# Swapping side chains on a minibinder for a Bacillota helix-turn-helix protein

The starting design was a 64-residue helical minibinder that laid its second helix against the target, a helix-turn-helix domain-containing protein from Bacillota. All structures and changes in binding described here were predicted, not measured.

Target sequence, possibly one domain of the protein: MQKQRVKTSMSVPEMGKMLGLGKVESYWLVKKNYFKTIQAAGRMRVMLDSFEDWYAGQFHYKKVDGTPPGEKWRHTTMSVPEMADLLGLKSGTAYDLVKRGYFETTLIDRRIRIITSSFEAWYQKQSHYVKISERSNENGIYREA

Starting binder: GLSKKEREDFAEEGRKLYEKKEKENPEKMKKVKIETFVLLERLLDEEDLTEEEAKKILEEIENL

Backbone model:
């Protein structure tokens, strides 16, 4: 009887190719125990569901096919550099804003993520910073960067 | 400025400092957690960062 089965695991070299990693780096990543592995037929296998759950929650490793990491967080948070780009700020100014505590942040994979809804609520109540997309071409708003 | 690899090395050193300080005084480090991670991210994200500036950031983390 022939069974149709969804692929549930991959080899460590397959994972390495997916992430653009060499052999040493691939086995080092597996040793971190971020995702589940098993032994099958004498070979180490990376469990795809666990791997994809891990990939969706982290921002450091990137698939070579361009699939964005951190999908779990992309729609409800943004990075500090993304906020800087949104407001047209220099990096230092954006990090100063985070430090002031005007809007909620959290740490994901040891990186700062700005809670987008909290940022937007703050943004609507302040008048000093203006998003790049909202700036008037007729009369630029002069602001401290 | 520092290469990406060099910035990552400084950030890892800063992370180790934070972890050591957190073990020694978790209540104090809870109060300065955002300040610490701002400094750690600057090490990773500022492409114009010099070695002297990176060392200064590490010193700031140590003195928190």
């Amino acid at each position: 009887m022939q069974k149709q089965r969804v692929k549930t695991s991959m080899s460590v070299p397959e994972m390495g190719k997916m992430l653009g990693l060499g052999k040493v780096e691939s086995y080092w990543l597996v040793k971190k125990n971020y995702f589940k592995t098993i032994q099958a037929a004498g070979r180490m296998r990376v469990m795809l569901d666990s791997f994809e759950d891990w990939y969706a929650g982290q921002f450091h490793y990137k698939k070579v096919d361009g699939t964005p990491p951190g999908e779990k967080w992309r729609h409800t948070t943004m990075s500090v550099p993304e906020m800087a780009d949104l407001l047209g700020l220099k990096s230092g100014t954006a990090y100063d804003l985070v430090k002031r505590g005007y809007f909620e942040t959290t740490l994901i994979d040891r990186r700062i993520r700005i809670i987008t809804s909290s940022f937007e609520a703050w943004y609507q109540k302040q008048s000093h910073y203006v998003k790049i997309s909202e700036r008037s071409n007729e009369n630029g708003i002069y602001r401290e960067a | 400025g520092l290469s990406k690899k060099e910035r990552e090395d400084f950030a890892e050193e800063g992370r180790k400092l934070y972890e050591k300080k957190e073990k020694e005084n978790p209540e104090k480090m809870k109060k300065v957690k955002i300040e610490t991670f701002v400094l750690l991210e600057r090490l990773l994200d500022e492409e114009d960062l010099t070695e002297e500036e990176a060392k200064k950031i590490l010193e700031e983390i140590e003195n928190l």

Along helix 2, the binder's Phe37 and Val38 covered a largely hydrophobic target patch that included Tyr95, Leu107 and Ile112. Around it, the binder's Glu19, Glu41 and Asp45 formed salt bridges with the target's Arg110 or Arg111. Each variant was made from, and compared with, the best design so far, called the parent. Swaps always refer to the binder.

## K33I and F37K

In helix 2, Lys33 rested on target Leu107, while Phe37 lay against target Leu107, Arg110 and Ile112. The variant was predicted to bind far worse, and the parent was kept. It could not be placed reliably, perhaps because a positive charge had replaced a ring beside target Arg110.

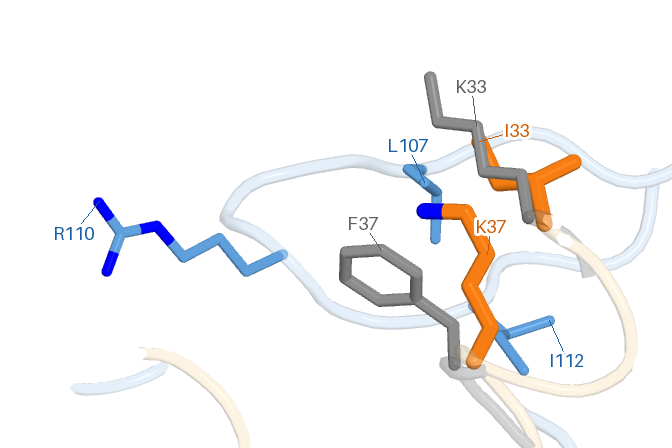
F37K and K33I are overlaid on the parent's pose near target Leu107, Arg110 and Ile112, with old side chains gray, new ones orange and target residues blue. Here and below, any dashes link polar atoms that lie close in one sampled model; some don't hold up in repeat predictions, and the text doesn't count them.

## R15F, E19K, F37R and D45K

Arg15 and Glu19 in helix 1 faced target Arg110, as did Phe37, while Asp45 bonded to target Tyr95 and Arg111. Computed affinity fell sharply with these swaps. No dependable pose emerged, but the added positive charges plausibly repelled the target's arginines.

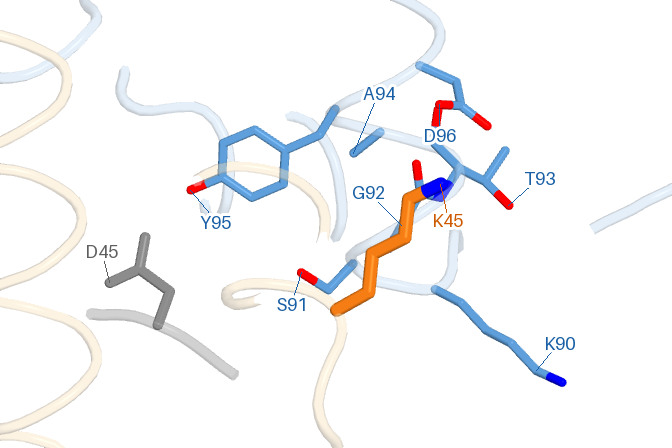
D45K is overlaid on the parent's pose beside the target stretch from Lys90 to Asp96.

## K33S, I34M, E41Q and L44E

Lys33 met target Leu107, Ile34 grazed target Val98 and Thr105, and Leu44 brushed target Arg111. Glu41 paired with that arginine and hydrogen-bonded to the target's Tyr95 and Ile112 backbone. The combination seemed to hurt predicted binding badly. Its placement was uncertain, and no single swap could be blamed.

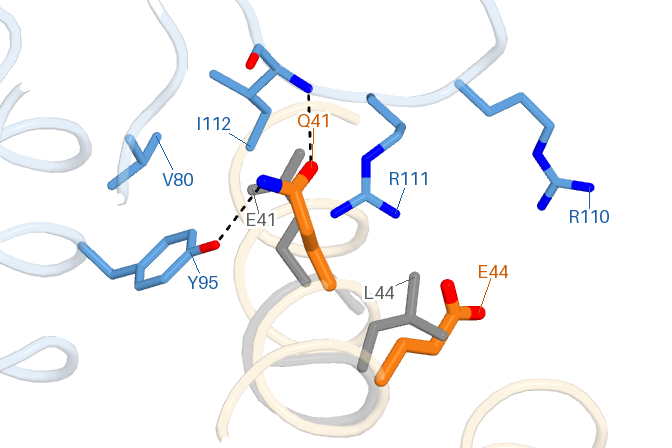
E41Q and L44E appear with target Tyr95, Arg110, Arg111 and Ile112.

## E41Q

This swap alone neutralized Glu41, the salt-bridge partner of target Arg111, while preserving its length. The variant was expected to bind worse. There was no trustworthy pose to inspect, though the result suggested that the charge was useful on a side chain this long.

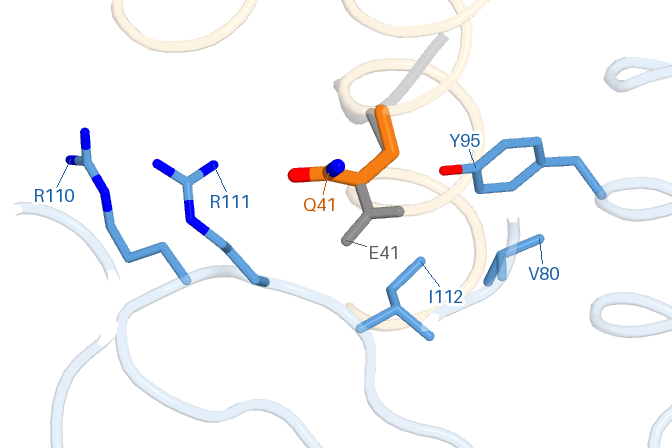
E41Q is shown among target Val80, Tyr95, Arg110, Arg111 and Ile112.

## E41R and L44M

Here Glu41 had its charge reversed, and Leu44, at the edge of target Arg111, became methionine. Modelled affinity dropped far below the parent's. The binder found no clear position, and repulsion between the new arginine and target Arg111 was a likely contributor.

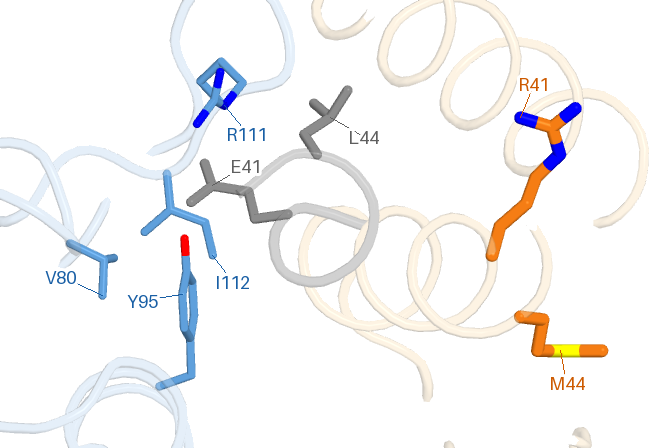
E41R and L44M are laid onto the parent's pose near target Tyr95, Arg111 and Ile112.

## E47D

Glu47, in the loop after helix 2, had no lasting contact with the target. Shortening it seemed to do little to predicted binding, so the starting design remained the parent. Asp47 also stayed clear of the target, which probably explained the indifference.

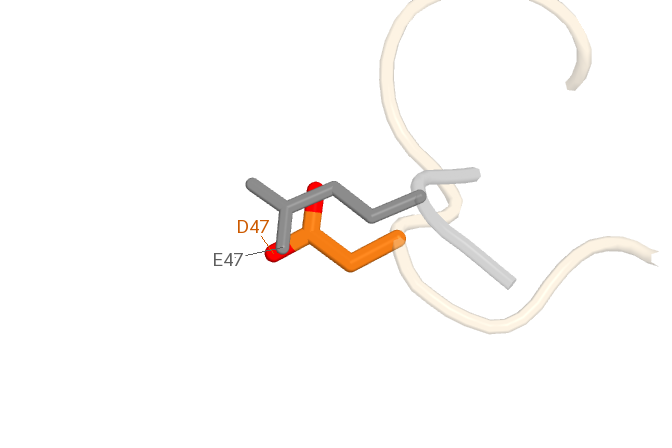
E47D is shown with no target residue close enough to draw.

## V38L and D45Y

Val38 sat against the target's Tyr95, Lys99 and Ile112. Asp45, at the end of helix 2, hydrogen-bonded to target Tyr95 and paired with target Arg111. This variant was predicted to bind far better and became the parent.

Leu38 additionally reached target Val98, probably filling the hydrophobic patch more fully, and Tyr45 leaned on target Arg111. Binder Arg42 gained a salt bridge to target Asp96, and the loop engaged target Ser91 and Gly92, although binder Glu35, Phe37 and Glu41 lost some packing. This comparison could not divide the credit between the swaps.

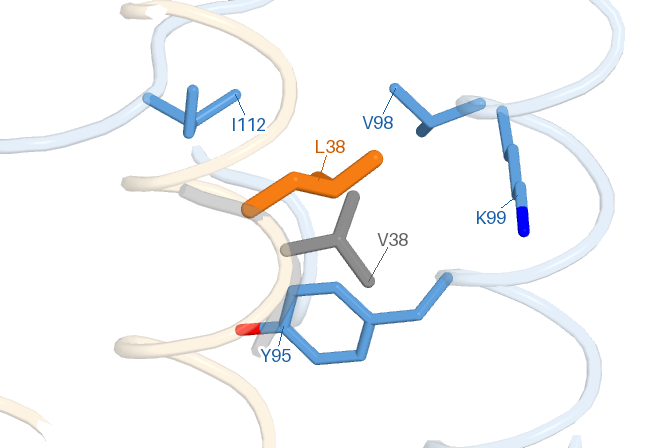
V38L is shown against target Tyr95, Val98, Lys99 and Ile112.

## E41N

Glu41 still bonded to the target's Tyr95, Arg111 and Ile112 backbone. With the shorter, neutral asparagine, predicted affinity decreased. Asn41 hydrogen-bonded to the backbone of target Arg110 and Ile112, but this apparently did not repay the loss of the salt bridge and the tyrosine contact. Binder Arg42 and Glu47 also lost their bonds to the target.

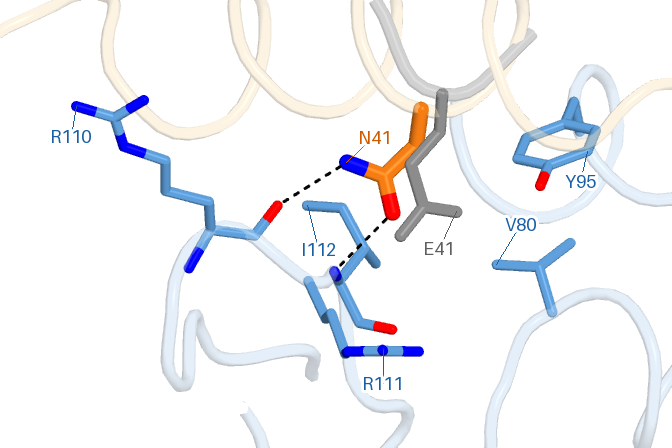
E41N appears beside target Tyr95, Arg110, Arg111 and Ile112.

## Y18I and E60D

Tyr18 in helix 1 skimmed target Arg110, and Glu60 in helix 3 formed a salt bridge with target Lys99. The pair of swaps seemed to hurt modelled binding. Neither new residue held a steady contact, and aspartate may have been too short to reach the lysine.

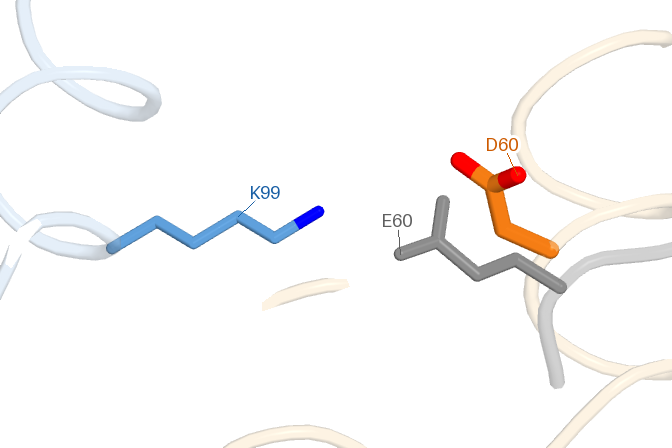
E60D is shown with target Lys99.

## E46Q

Glu46, in the binder's loop, lay against target Gly92. The glutamine variant was predicted to bind better and was carried forward. Gln46 spread across target Ser91, Gly92 and Tyr95, and binder Asp48 also met Ser91. A neutral amide of the same length may have settled more easily here, near the target's acidic Asp96.

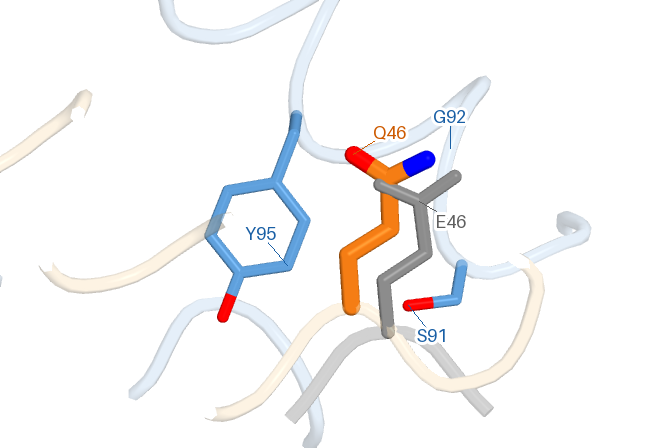
E46Q appears with target Ser91, Gly92 and Tyr95.

## R15N, Y18F, F37H and E41N

Arg15 only grazed target Arg110, and Tyr18 now had no stable contact. Phe37 rested on target Leu107 and Arg110, while Glu41 kept its bonds to target Tyr95, Arg111 and Ile112. Computed affinity increased, and all four swaps passed into the parent.

His37 kept the ring's contacts, and Asn41 bonded to the backbone of target Arg110 and Ile112 while lying against Arg111. Asn15 and Phe18 stayed peripheral. Since E41N alone had been unfavorable in an earlier parent, either its surroundings mattered or the other swaps outweighed its cost. Removing Arg15's charge near target Arg110 might have contributed.

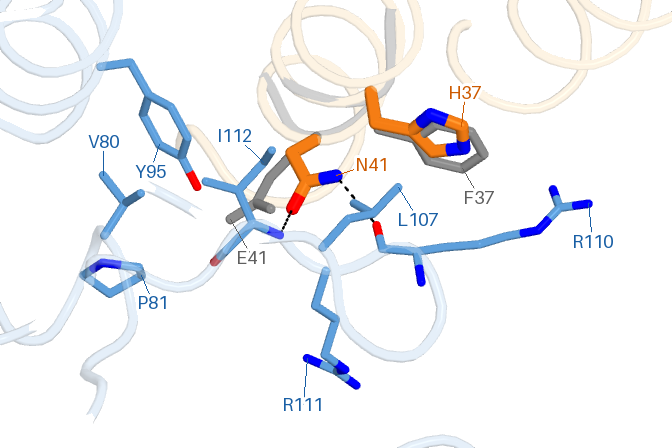
E41N and F37H are shown with target Tyr95, Leu107, Arg110, Arg111 and Ile112.

## Q46D

Gln46 spanned target Ser91, Gly92 and Tyr95. Swapping it for aspartate appeared to weaken predicted binding. Asp46 retained only Ser91, and binder Arg42, Glu47 and Asp48 lost contacts too. Shorter reach and renewed negative charge probably loosened the loop.

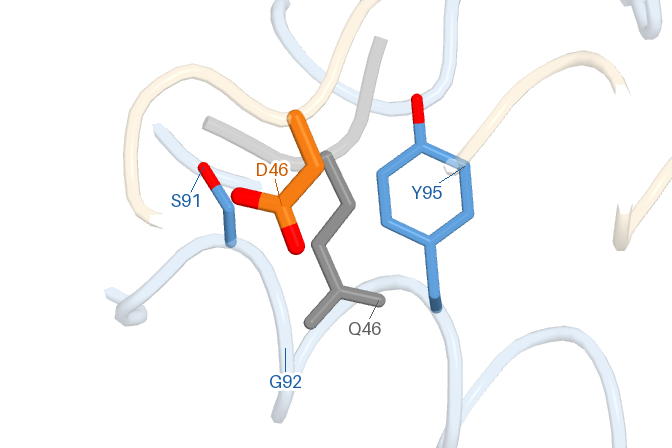
Q46D is drawn beside target Ser91, Gly92 and Tyr95.

## E22S, H37L, L38V and Q46E

Glu22 in helix 1 had no regular partner. His37 touched target Leu107 and Arg110, Leu38 covered the patch around target Val98, and Gln46 lay by target Gly92. The variant was expected to bind far worse.

Leu37 lost target Arg110, Val38 lost target Val98, and Glu46 lost target Tyr95 despite gaining hydrogen bonds nearby. Binder Arg42's salt bridge also disappeared. Several losses probably added up.

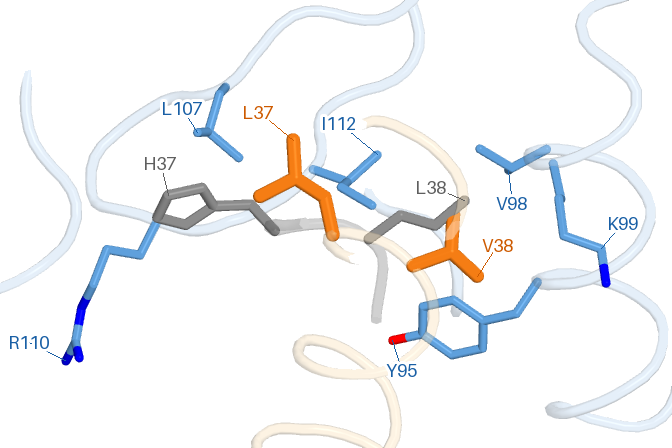
L38V and H37L appear with target Tyr95, Val98, Lys99, Leu107, Arg110 and Ile112.

## I34Y and Y45D

In helix 2, Ile34 rested on target Thr106, while Tyr45 now only brushed target Ser91, Tyr95 and Arg111. Predicted affinity declined relative to the parent. Tyr34 hydrogen-bonded to target Thr105, and Asp45 regained its bonds to target Tyr95 and Arg111. However, binder Gln46 and Glu47 lost contacts, so the new bonds may have come at the loop's expense.

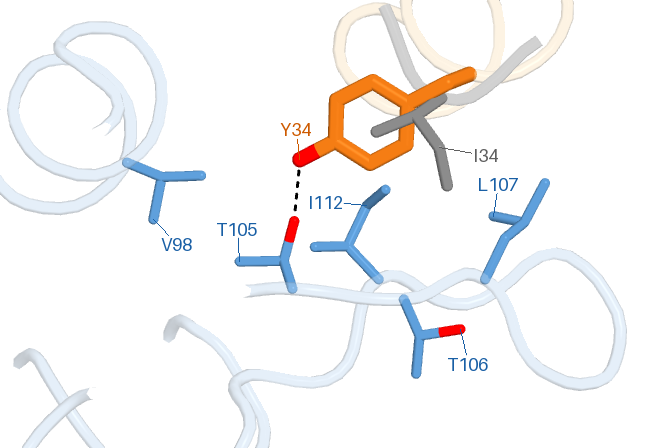
I34Y is shown near target Thr105, Thr106 and Ile112.

## Q46I

Gln46, against target Ser91, Gly92 and Tyr95, was replaced with a branched hydrophobic residue. The swap seemed very damaging to computed binding. No reliable pose remained, but isoleucine plausibly lacked the reach and polarity suited to this spot.

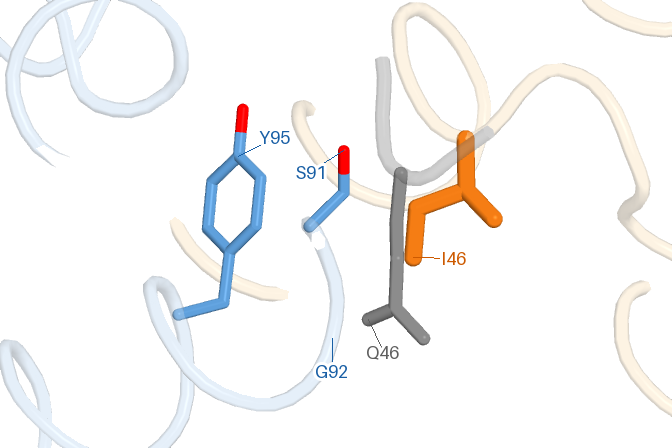
Q46I is drawn with target Ser91, Gly92 and Tyr95.

## L38V

Leu38 contacted target Tyr95, Val98, Lys99 and Ile112, and this swap alone restored the original valine. The variant was predicted to bind worse, supporting a contribution from leucine itself. Val38 touched the same residues, but binder Lys33, His37 and Arg42 lost contacts while others gained them. The smaller side chain may have changed how the helix sat.

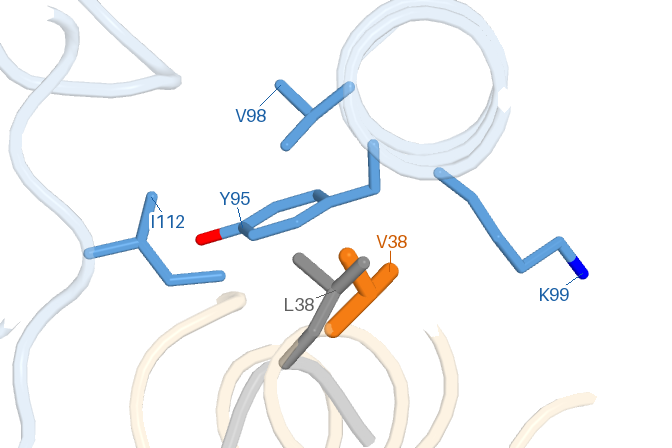
L38V is shown against target Tyr95, Val98, Lys99 and Ile112.

## Y45K

Tyr45 made only glancing contact with target Ser91, Tyr95 and Arg111. With lysine there, modelled affinity fell steeply. Lys45 still grazed the serine and tyrosine, so the contacts explained little. Repulsion from target Arg111 was a reasonable guess.

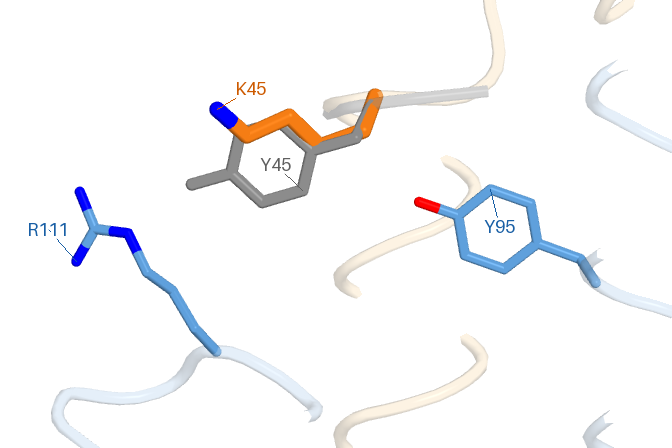
Y45K appears beside target Tyr95 and Arg111.

## H37Q

His37 lay against target Leu107 and Arg110. Exchanging it for glutamine seemed to hurt predicted binding greatly. Gln37 kept only Leu107, and binder Lys33, Glu47 and Asp48 lost contacts. A flat ring probably suited the arginine, since phenylalanine and histidine could both contact it, whereas leucine and glutamine did not.

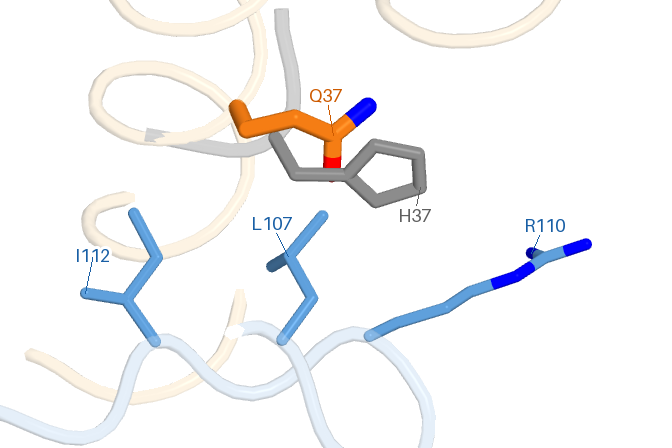
H37Q is shown with target Leu107, Arg110 and Ile112.

## The final design and what the target favored

The best design was the variant that added R15N, Y18F, F37H and E41N to the earlier V38L, D45Y and E46Q. It was predicted to bind far better than the start, with a confidently modelled interface.

Final binder: GLSKKEREDFAEEGNKLFEKKEKENPEKMKKVKIETHLLLNRLLYQEDLTEEEAKKILEEIENL

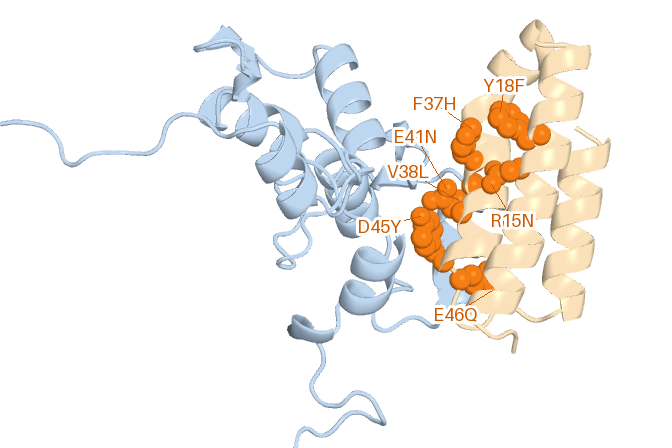
The whole final complex is shown with the target pale blue, the binder pale orange and side chains that differ from the start as orange spheres.

The predictions favored an interface carried by helix 2 and the following loop. Single swaps supported leucine over valine at binder position 38, on the hydrophobic patch, and histidine over glutamine at 37, probably for its ring beside target Leu107 and Arg110. At 46, they favored a long, neutral, polar glutamine across target Ser91, Gly92 and Tyr95.

Binder position 41 appeared to need hydrogen bonds to the target backbone, from glutamate or, in the final combination, asparagine. Tyr45 belonged to the favored designs, though its benefit was never isolated. Binder Arg42's salt bridge to target Asp96 and the loop's hold on target Ser91 often vanished in variants predicted to be weaker, and looked worth preserving.

The predictions argued against positive charge at binder positions 37, 41 and 45, near the target's arginines, most directly at 45. They also disfavored losing the ring at 37, shrinking Leu38, and placing an acid or isoleucine at 46.